# Reading the interface of a minibinder for a DUF4180 protein

The starting design is an 80-residue minibinder with three helices. It lays its third helix across a largely helical face of its target, a DUF4180 domain-containing protein from the Bacteroidota/Chlorobiota group.

Target sequence: MDVGIVHGADHAYVKGEAGHALVKNERDLIDLIGFCGEHHADRVLLFAENLPEKFFELSSGEAGMVLQKFANYRVKVAAVLPASLVRGKFGEFVCETNRGGQFRVFQSPDQAVQWLAAD

Starting design: MARKRRKYPDGEDFNRVYEQVLAAARRGLSDEELRAEVRRIYLEAMTAVSDLPPEEIERVVEAEVKWLMFVARREKARAQ

Predicted structure:
Amino acid sequence: MDVGIVHGADHAYVKGEAGHALVKNERDLIDLIGFCGEHHADRVLLFAENLPEKFFELSSGEAGMVLQKFANYRVKVAAVLPASLVRGKFGEFVCETNRGGQFRVFQSPDQAVQWLAAD
Amino acid sequence: MARKRRKYPDGEDFNRVYEQVLAAARRGLSDEELRAEVRRIYLEAMTAVSDLPPEEIERVVEAEVKWLMFVARREKARAQ
């Protein structure tokens, strides 16, 4: 599984390896959550390539399934996505989730890490 | 035709697992005993709902126990 553990000031987080597919199905999600538990981390940083293409097609239901799984396990998720992916119906969805504390989308990795570090 | 079934405990079934794990964490078990109890809790819930093959069930249980032990150890520390 192409992930690493990163230690911040107050919290560790699991970081997906950029350019690699990571979360392809629900079993991959369970394995990722297990890695989180193994390393005492309840925060995850993902890049666009780590998520399945259907994640960005809102009508597929993929984003809902993925995010509900993380929410059930109380794992906070930040996604670093290029602005070109954040438009249309997916962009509207992002506007909604960015008001919450469970999942947020950023264009800047630094801002994503900053948000993940906050309580 | 095969009926669609759940692959994993979800909703209320998962919440029950979660609460059982918290309760186990408060029982003063050794780490080895706690891991065995956490595994038993999730395996029972998994086998009650899952239509996955046995080898897949084992893999899921292994991954879930890693996270549930994180929860249990945190609860044990909080209870002291």

Along that helix, the binder's Glu56 and Arg59 meet target Arg27, Val60 and Ala63 cover target Ile30, and Glu64 hydrogen-bonds to target Tyr73. The binder's Trp67 and Phe70 flank target Gly37, while its Lys66 and Arg74 form salt bridges with target Glu38 and Asp42. From a binder loop, Tyr8 reaches target Glu26 and Ile30, and from the first helix, Phe14 and Tyr18 rest on target Tyr73 and Arg74.

All structures and outcomes here come from a structural model, so they are plausible predictions that no experiment has checked. Each mutant is made from, and compared with, the best design so far, called the incumbent. Mutations always refer to the binder.

## The third helix and its neighbours

What does K66S do on the third helix?

It is predicted to be strongly deleterious. Binder Lys66 lies against target Gly34 and pairs with target Glu38, and with serine the model finds no reliable placement for the binder. A short, uncharged side chain probably supplies neither the packing nor the salt bridge.

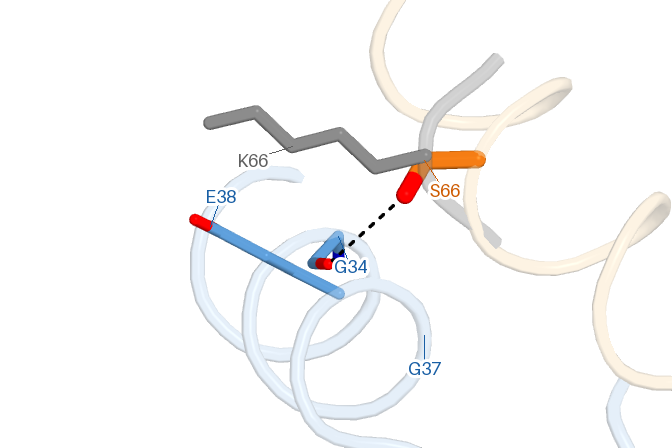
K66S beside target Gly34, Gly37 and Glu38, with the old side chain in gray, the new one in orange and the target's residues in blue. These views use one predicted model apiece and draw its polar contacts as dashes; the description keeps to bonds found in a majority of the models.

How does a mutant with Y18S, V60I and E64D fare?

The combination is predicted to be highly deleterious, and its docking is uncertain. It removes the ring resting on target Arg74, adds bulk at target Ile30 and shortens the acid that reaches target Tyr73. Any of these could be responsible.

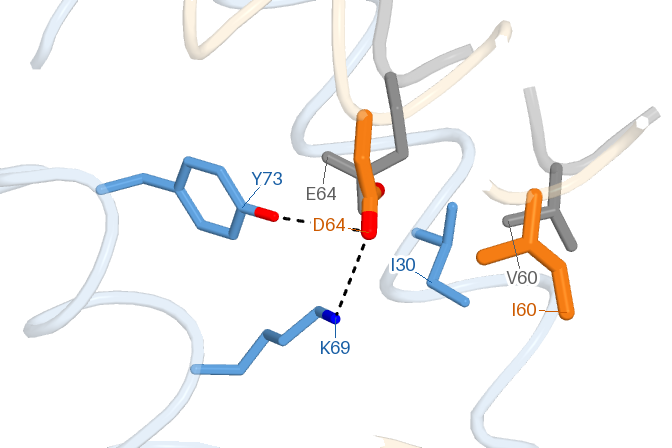
E64D and V60I with target Ile30, Lys69 and Tyr73.

What follows from Y8T, F14Y and E56R together?

This mutant is predicted to be deleterious. No dependable complex emerges, but the old contacts suggest reasons. The binder loop loses its ring over target Glu26 and Ile30, the ring on target Tyr73 gains a hydroxyl, and the acidic partner of target Arg27 turns positive.

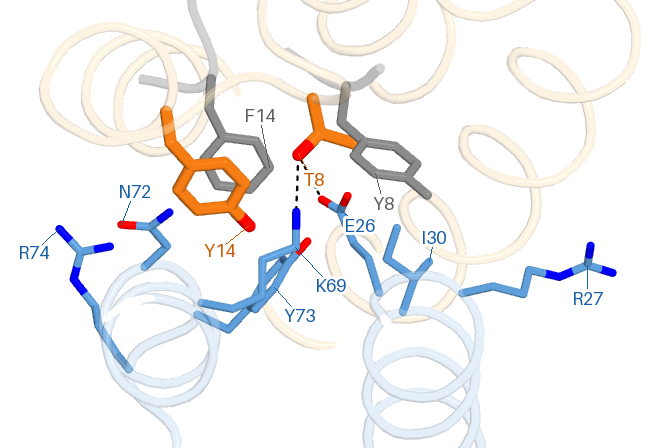
Y8T and F14Y near target Glu26, Ile30, Asn72 and Tyr73.

What happens when E64N replaces an acid with a shorter amide?

The mutation is predicted to be strongly beneficial, and this mutant becomes the incumbent. Both side chains pack against target Tyr73 and hydrogen-bond to it, so the contacts alone do not explain the gain. One inference is that asparagine keeps the bond while avoiding the cost of partly burying a charge.

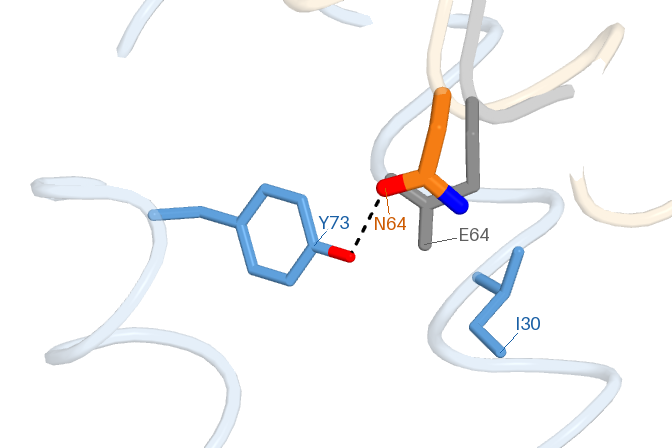
E64N with target Ile30 and Tyr73.

With Asn64 carried forward, what is the effect of V60P, A63L and K66V?

They are predicted to be severely deleterious together, leaving the binder's position unresolved. Proline tends to break a helix, leucine may crowd target Ile30 where alanine fits, and valine cannot form the salt bridge to target Glu38.

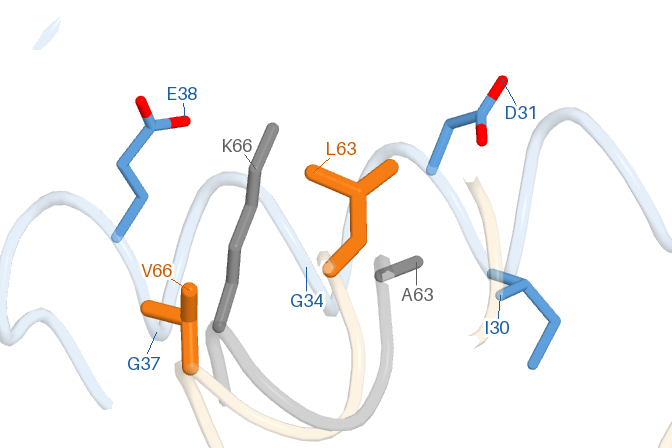
K66V and A63L facing target Ile30, Asp31, Gly34 and Glu38.

## The target loop around Asp42

How does the larger ring of F70W compare?

It is predicted to be deleterious. Binder Phe70 touches target Gly37, His40, Ala41 and Asp42, whereas tryptophan keeps the loop contacts but loses Gly37. Binder Trp67 gains a hydrogen bond to the backbone of target Tyr73, apparently without compensating. The smaller ring seems to fit better where the target helix ends.

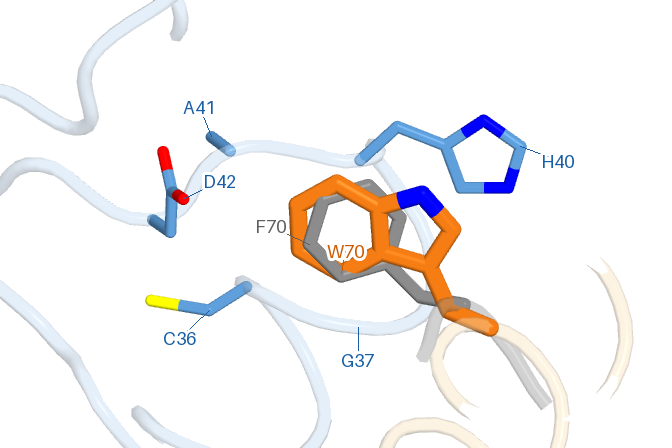
F70W beside target Gly37, His40, Ala41 and Asp42.

And what of F70S combined with Y18A and E56L?

This set is predicted to be strongly deleterious, with no convincing bound arrangement. The binder gives up its rings on the target loop and on target Arg74, as well as its salt bridge to target Arg27. Their separate costs cannot be told apart.

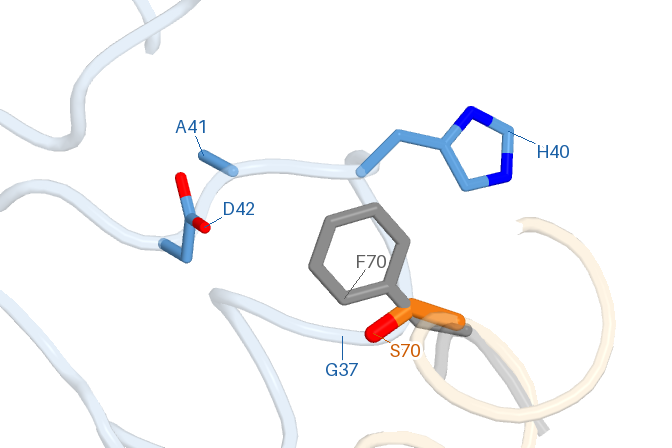
F70S, laid onto the earlier design's pose, with target Gly37, His40, Ala41 and Asp42.

## The binder's N-terminal loop and the Arg27–Ile30 patch

What do R3G, Y8F and D31E do together?

The mutant is predicted to be deleterious, for reasons the contacts do not reveal. Phenylalanine covers target Glu26 and Ile30 as tyrosine does, and binder positions 3 and 31 have no lasting contact with the target before or after.

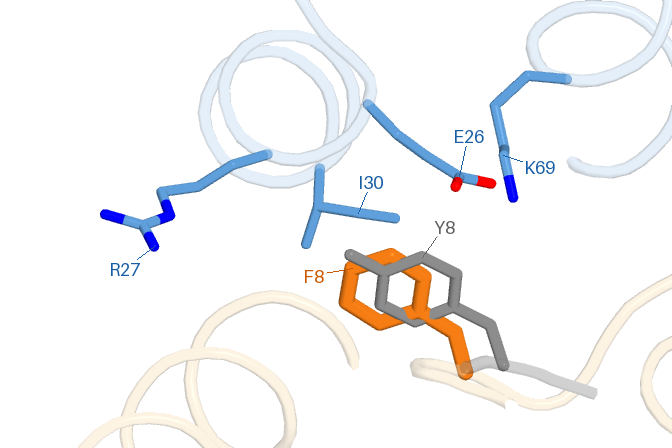
Y8F with target Glu26, Arg27, Ile30 and Lys69.

What is the effect of Y8G alone?

Glycine is predicted to be deleterious. Binder position 8 loses its hold on target Glu26 and Ile30, although the neighbouring Lys7 now leans on that glutamate. The ring probably contributes useful packing, and glycine may also loosen the loop.

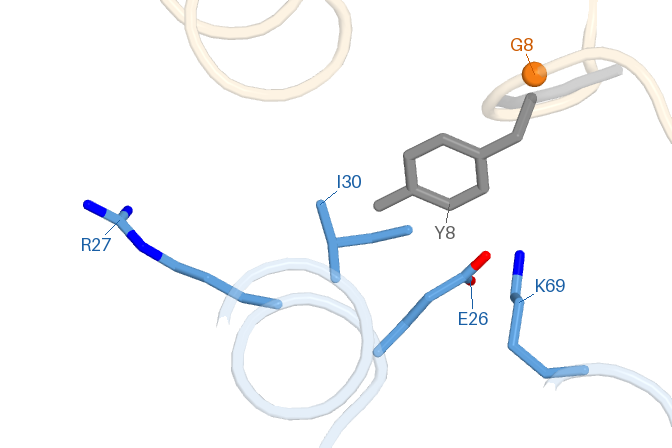
Y8G near target Glu26, Arg27, Ile30 and Lys69.

How does the interface respond to Y8I, D10L and N15Y?

Together they are predicted to be highly deleterious. Binder Ile8 keeps target Glu26 but misses Ile30, and binder Tyr15 loses the hydrogen bond that Asn15 makes to target Arg74. Binder Leu10 settles on target Tyr73, whereas the aspartate only grazes Asn72, but this new packing seems too little to offset the losses.

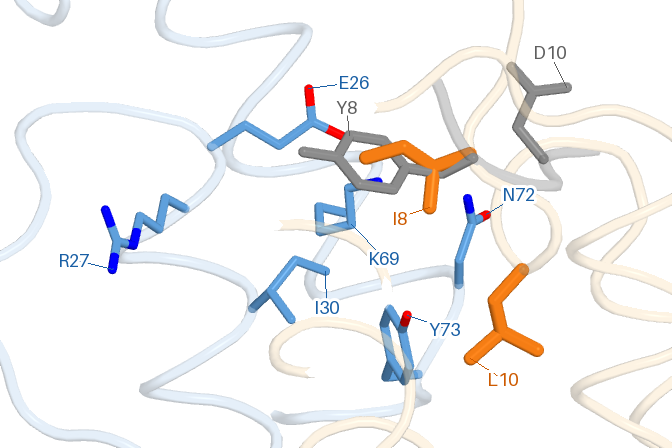
Y8I and D10L with target Glu26, Ile30, Asn72 and Tyr73.

What comes of combining E56K, A63M and R74K?

The result is predicted to be severely deleterious, and the model cannot place the binder with confidence. Binder Lys56 would face target Arg27 with a like charge, and methionine needs more room over target Ile30. Binder Lys74 stays positive but may pair less well than arginine with target Asp42.

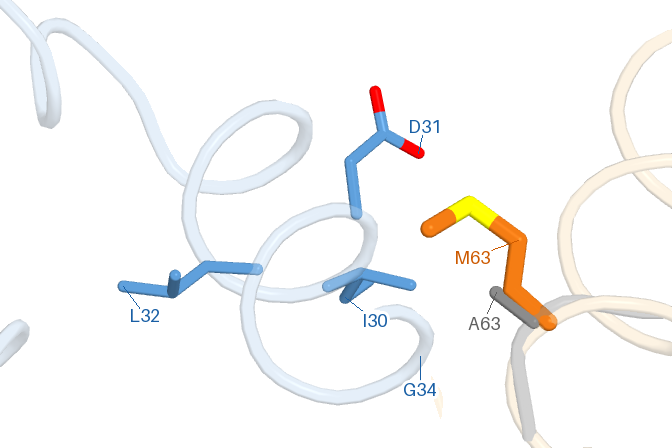
A63M, laid onto the earlier design's pose, beside target Ile30, Asp31 and Gly34.

How does Y8F fare alongside N15D and Q20R?

This trio is predicted to be deleterious. Binder Phe8 preserves the contacts with target Glu26 and Ile30, and binder position 20 makes no steady contact either way. Binder Asp15 loses the hydrogen bond to target Arg74 despite its complementary charge, which makes it a plausible but unproven cause.

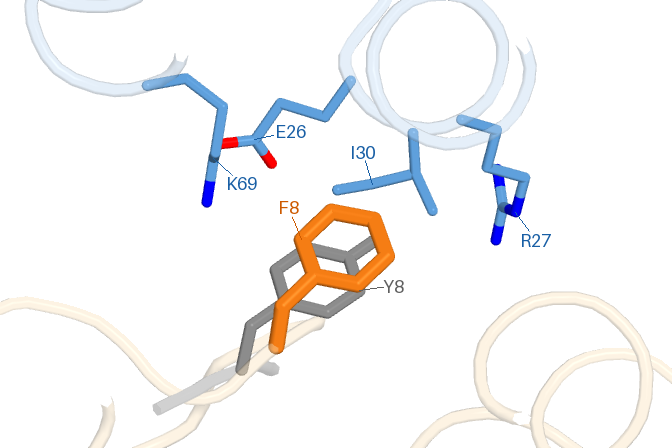
Y8F against target Glu26, Arg27, Ile30 and Lys69.

What if the mutations are Y8L, E56H and R59L?

They are predicted to be strongly deleterious, and no trustworthy complex results. Binder Leu59 removes a positive charge near target Arg27, but the mutant also gives up the acid paired with that arginine and the loop's aromatic ring. Those losses may outweigh any relief from repulsion.

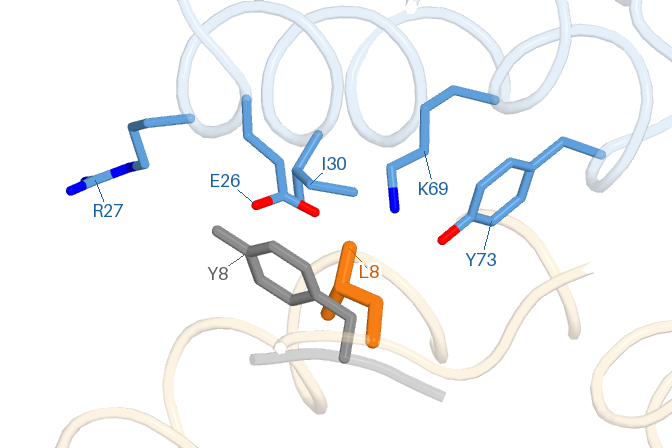
Y8L with target Glu26, Arg27, Ile30 and Tyr73.

Where do Y18L, E56T and A63R leave the design?

The combination is predicted to be very deleterious, with the binding mode left in doubt. Threonine cannot keep the salt bridge to target Arg27, and leucine offers target Arg74 no flat ring. Arginine may also be too large for the space beside target Ile30.

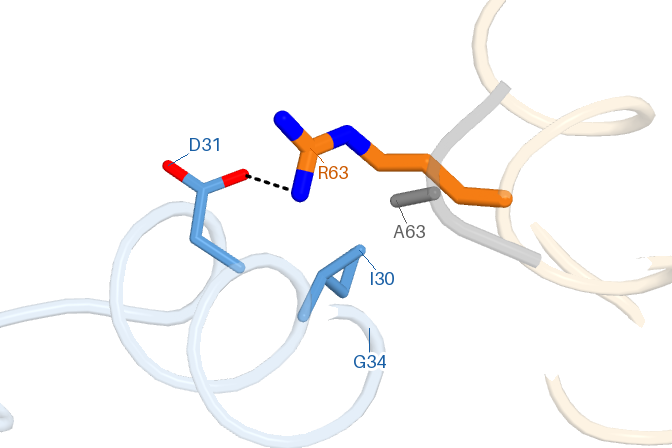
A63R facing target Ile30, Asp31 and Gly34.

What does E56Y do by itself?

It is predicted to be strongly deleterious. Tyrosine lies against target Arg27 and hydrogen-bonds to it, but the glutamate's salt bridge is gone. This single mutation suggests that the negative charge matters more than contact alone, which fits every combined mutant that replaces binder Glu56.

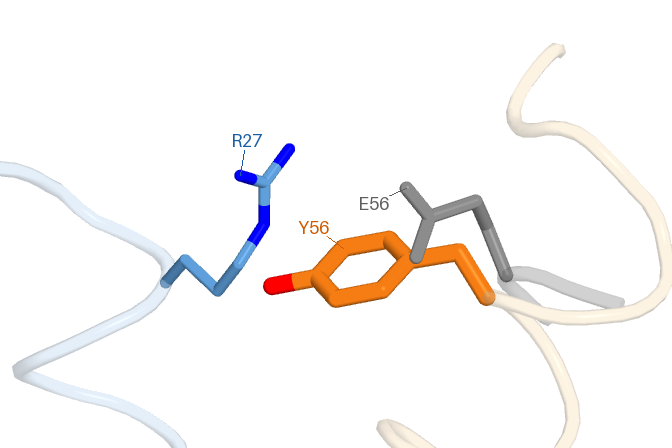
E56Y beside target Arg27.

What does the hydroxyl introduced by A63S change?

Serine is predicted to be beneficial, and it joins Asn64 in the incumbent. It keeps alanine's packing on target Ile30 and adds a hydrogen bond to target Asp31. Its small size probably matters, although the bulkier leucine, methionine and arginine appear here only alongside other mutations.

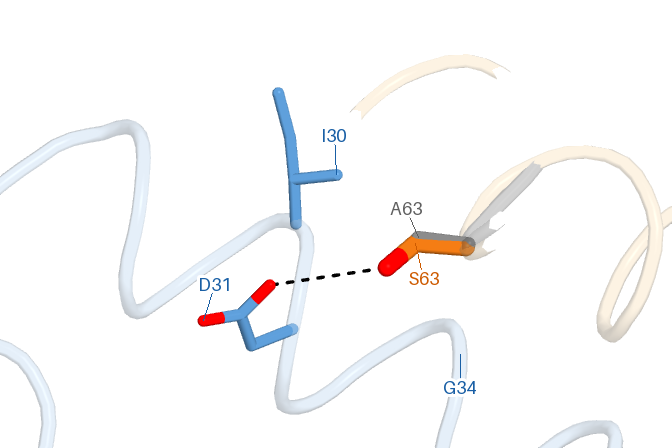
A63S with target Ile30, Asp31 and Gly34.

## The charged edges and the first helix

How does R74Y fare near the end of the binder's third helix?

The mutation is predicted to be highly deleterious. Binder Arg74 forms a salt bridge with target Asp42, and with tyrosine the binder has no well-defined position on the target. The charge pair probably secures this end of the helix.

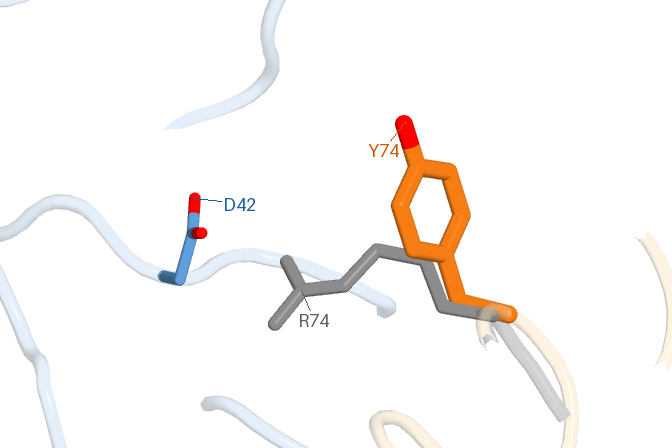
R74Y, laid onto the earlier design's pose, with target Asp42.

What happens when Y8F accompanies P9L and R59D?

This mutant is predicted to be beneficial, and all three mutations enter the incumbent. Binder Asp59 forms a salt bridge with target Arg27, replacing a close approach of like charges. Binder Phe8 touches that arginine as well as target Glu26 and Ile30, while Leu9 only brushes target Lys69 and Tyr73. Hydrogen bonds also appear from the binder's Gly11 backbone to target Asn72, and from its Asn15 to target Asn72 and Arg74. The charge reversal is an appealing explanation, but a reshaped loop could also contribute.

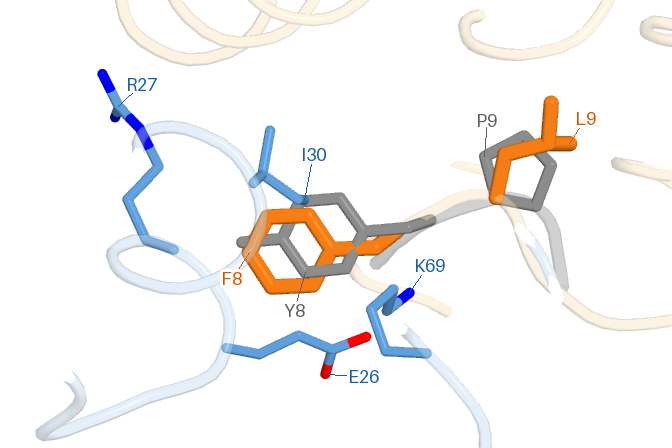
Y8F and P9L near target Glu26, Arg27, Ile30 and Lys69.

What do F14L, N15D and K66A do to this incumbent?

They are predicted to be strongly deleterious, and the docking becomes unreliable. The mutations remove the ring on target Asn72 and Tyr73, the amide bonded to target Asn72 and Arg74, and the partner of target Glu38. The last loss echoes K66S, though it need not be the only cause.

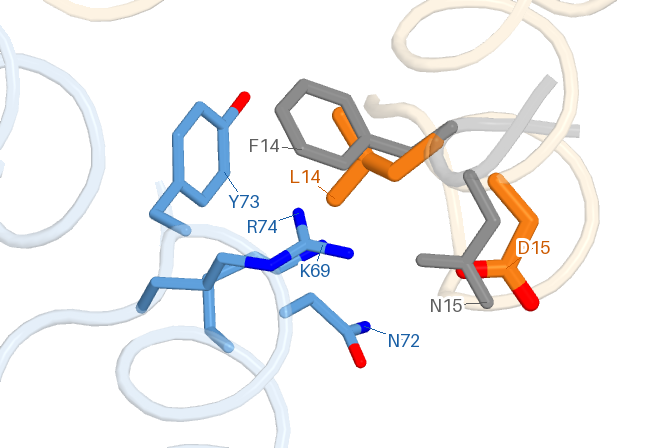
F14L and N15D with target Lys69, Asn72, Tyr73 and Arg74.

## The whole interface

The best design carries Y8F, P9L, R59D, A63S and E64N. Together these are predicted to be strongly beneficial relative to the start, and the interface is modelled with confidence.

Final design: MARKRRKFLDGEDFNRVYEQVLAAARRGLSDEELRAEVRRIYLEAMTAVSDLPPEEIEDVVESNVKWLMFVARREKARAQ

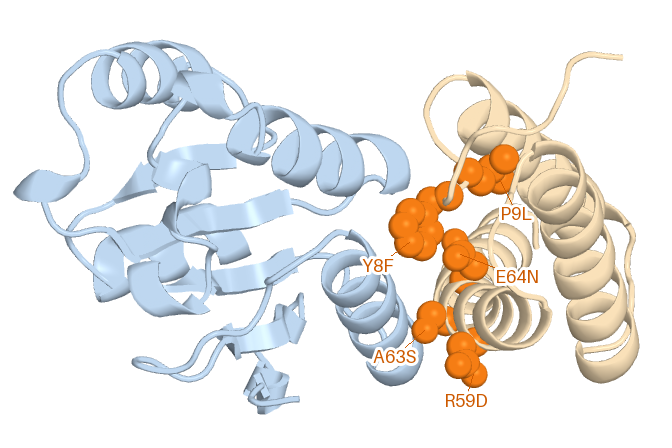
The final complex, with the target in pale blue, the binder in pale orange and the side chains that differ from the start as orange spheres.

The predictions favor a binder helix whose charges complement the target's: acids at positions 56 and 59 for target Arg27, lysine at 66 for target Glu38 and arginine at 74 for target Asp42. Single mutations support positions 56, 66 and 74, while the evidence for 59 comes from a combination.

In the middle, they favor compact, uncharged polar side chains, with serine at 63 for target Ile30 and Asp31, and asparagine at 64 for target Tyr73. Phenylalanine at 70 suits the target loop better than tryptophan. Binder Trp67 spans a patch that includes target Ile33, Cys36, Tyr73 and Val75, though no mutant tests it.

Beside the helix, the predictions favor an aromatic ring at binder position 8 and, less certainly, rings at 14 and 18 and asparagine at 15. They argue against breaking the salt bridges or keeping an acid at 64, and, from combined mutants only, against bulk at 63 or proline within the third helix.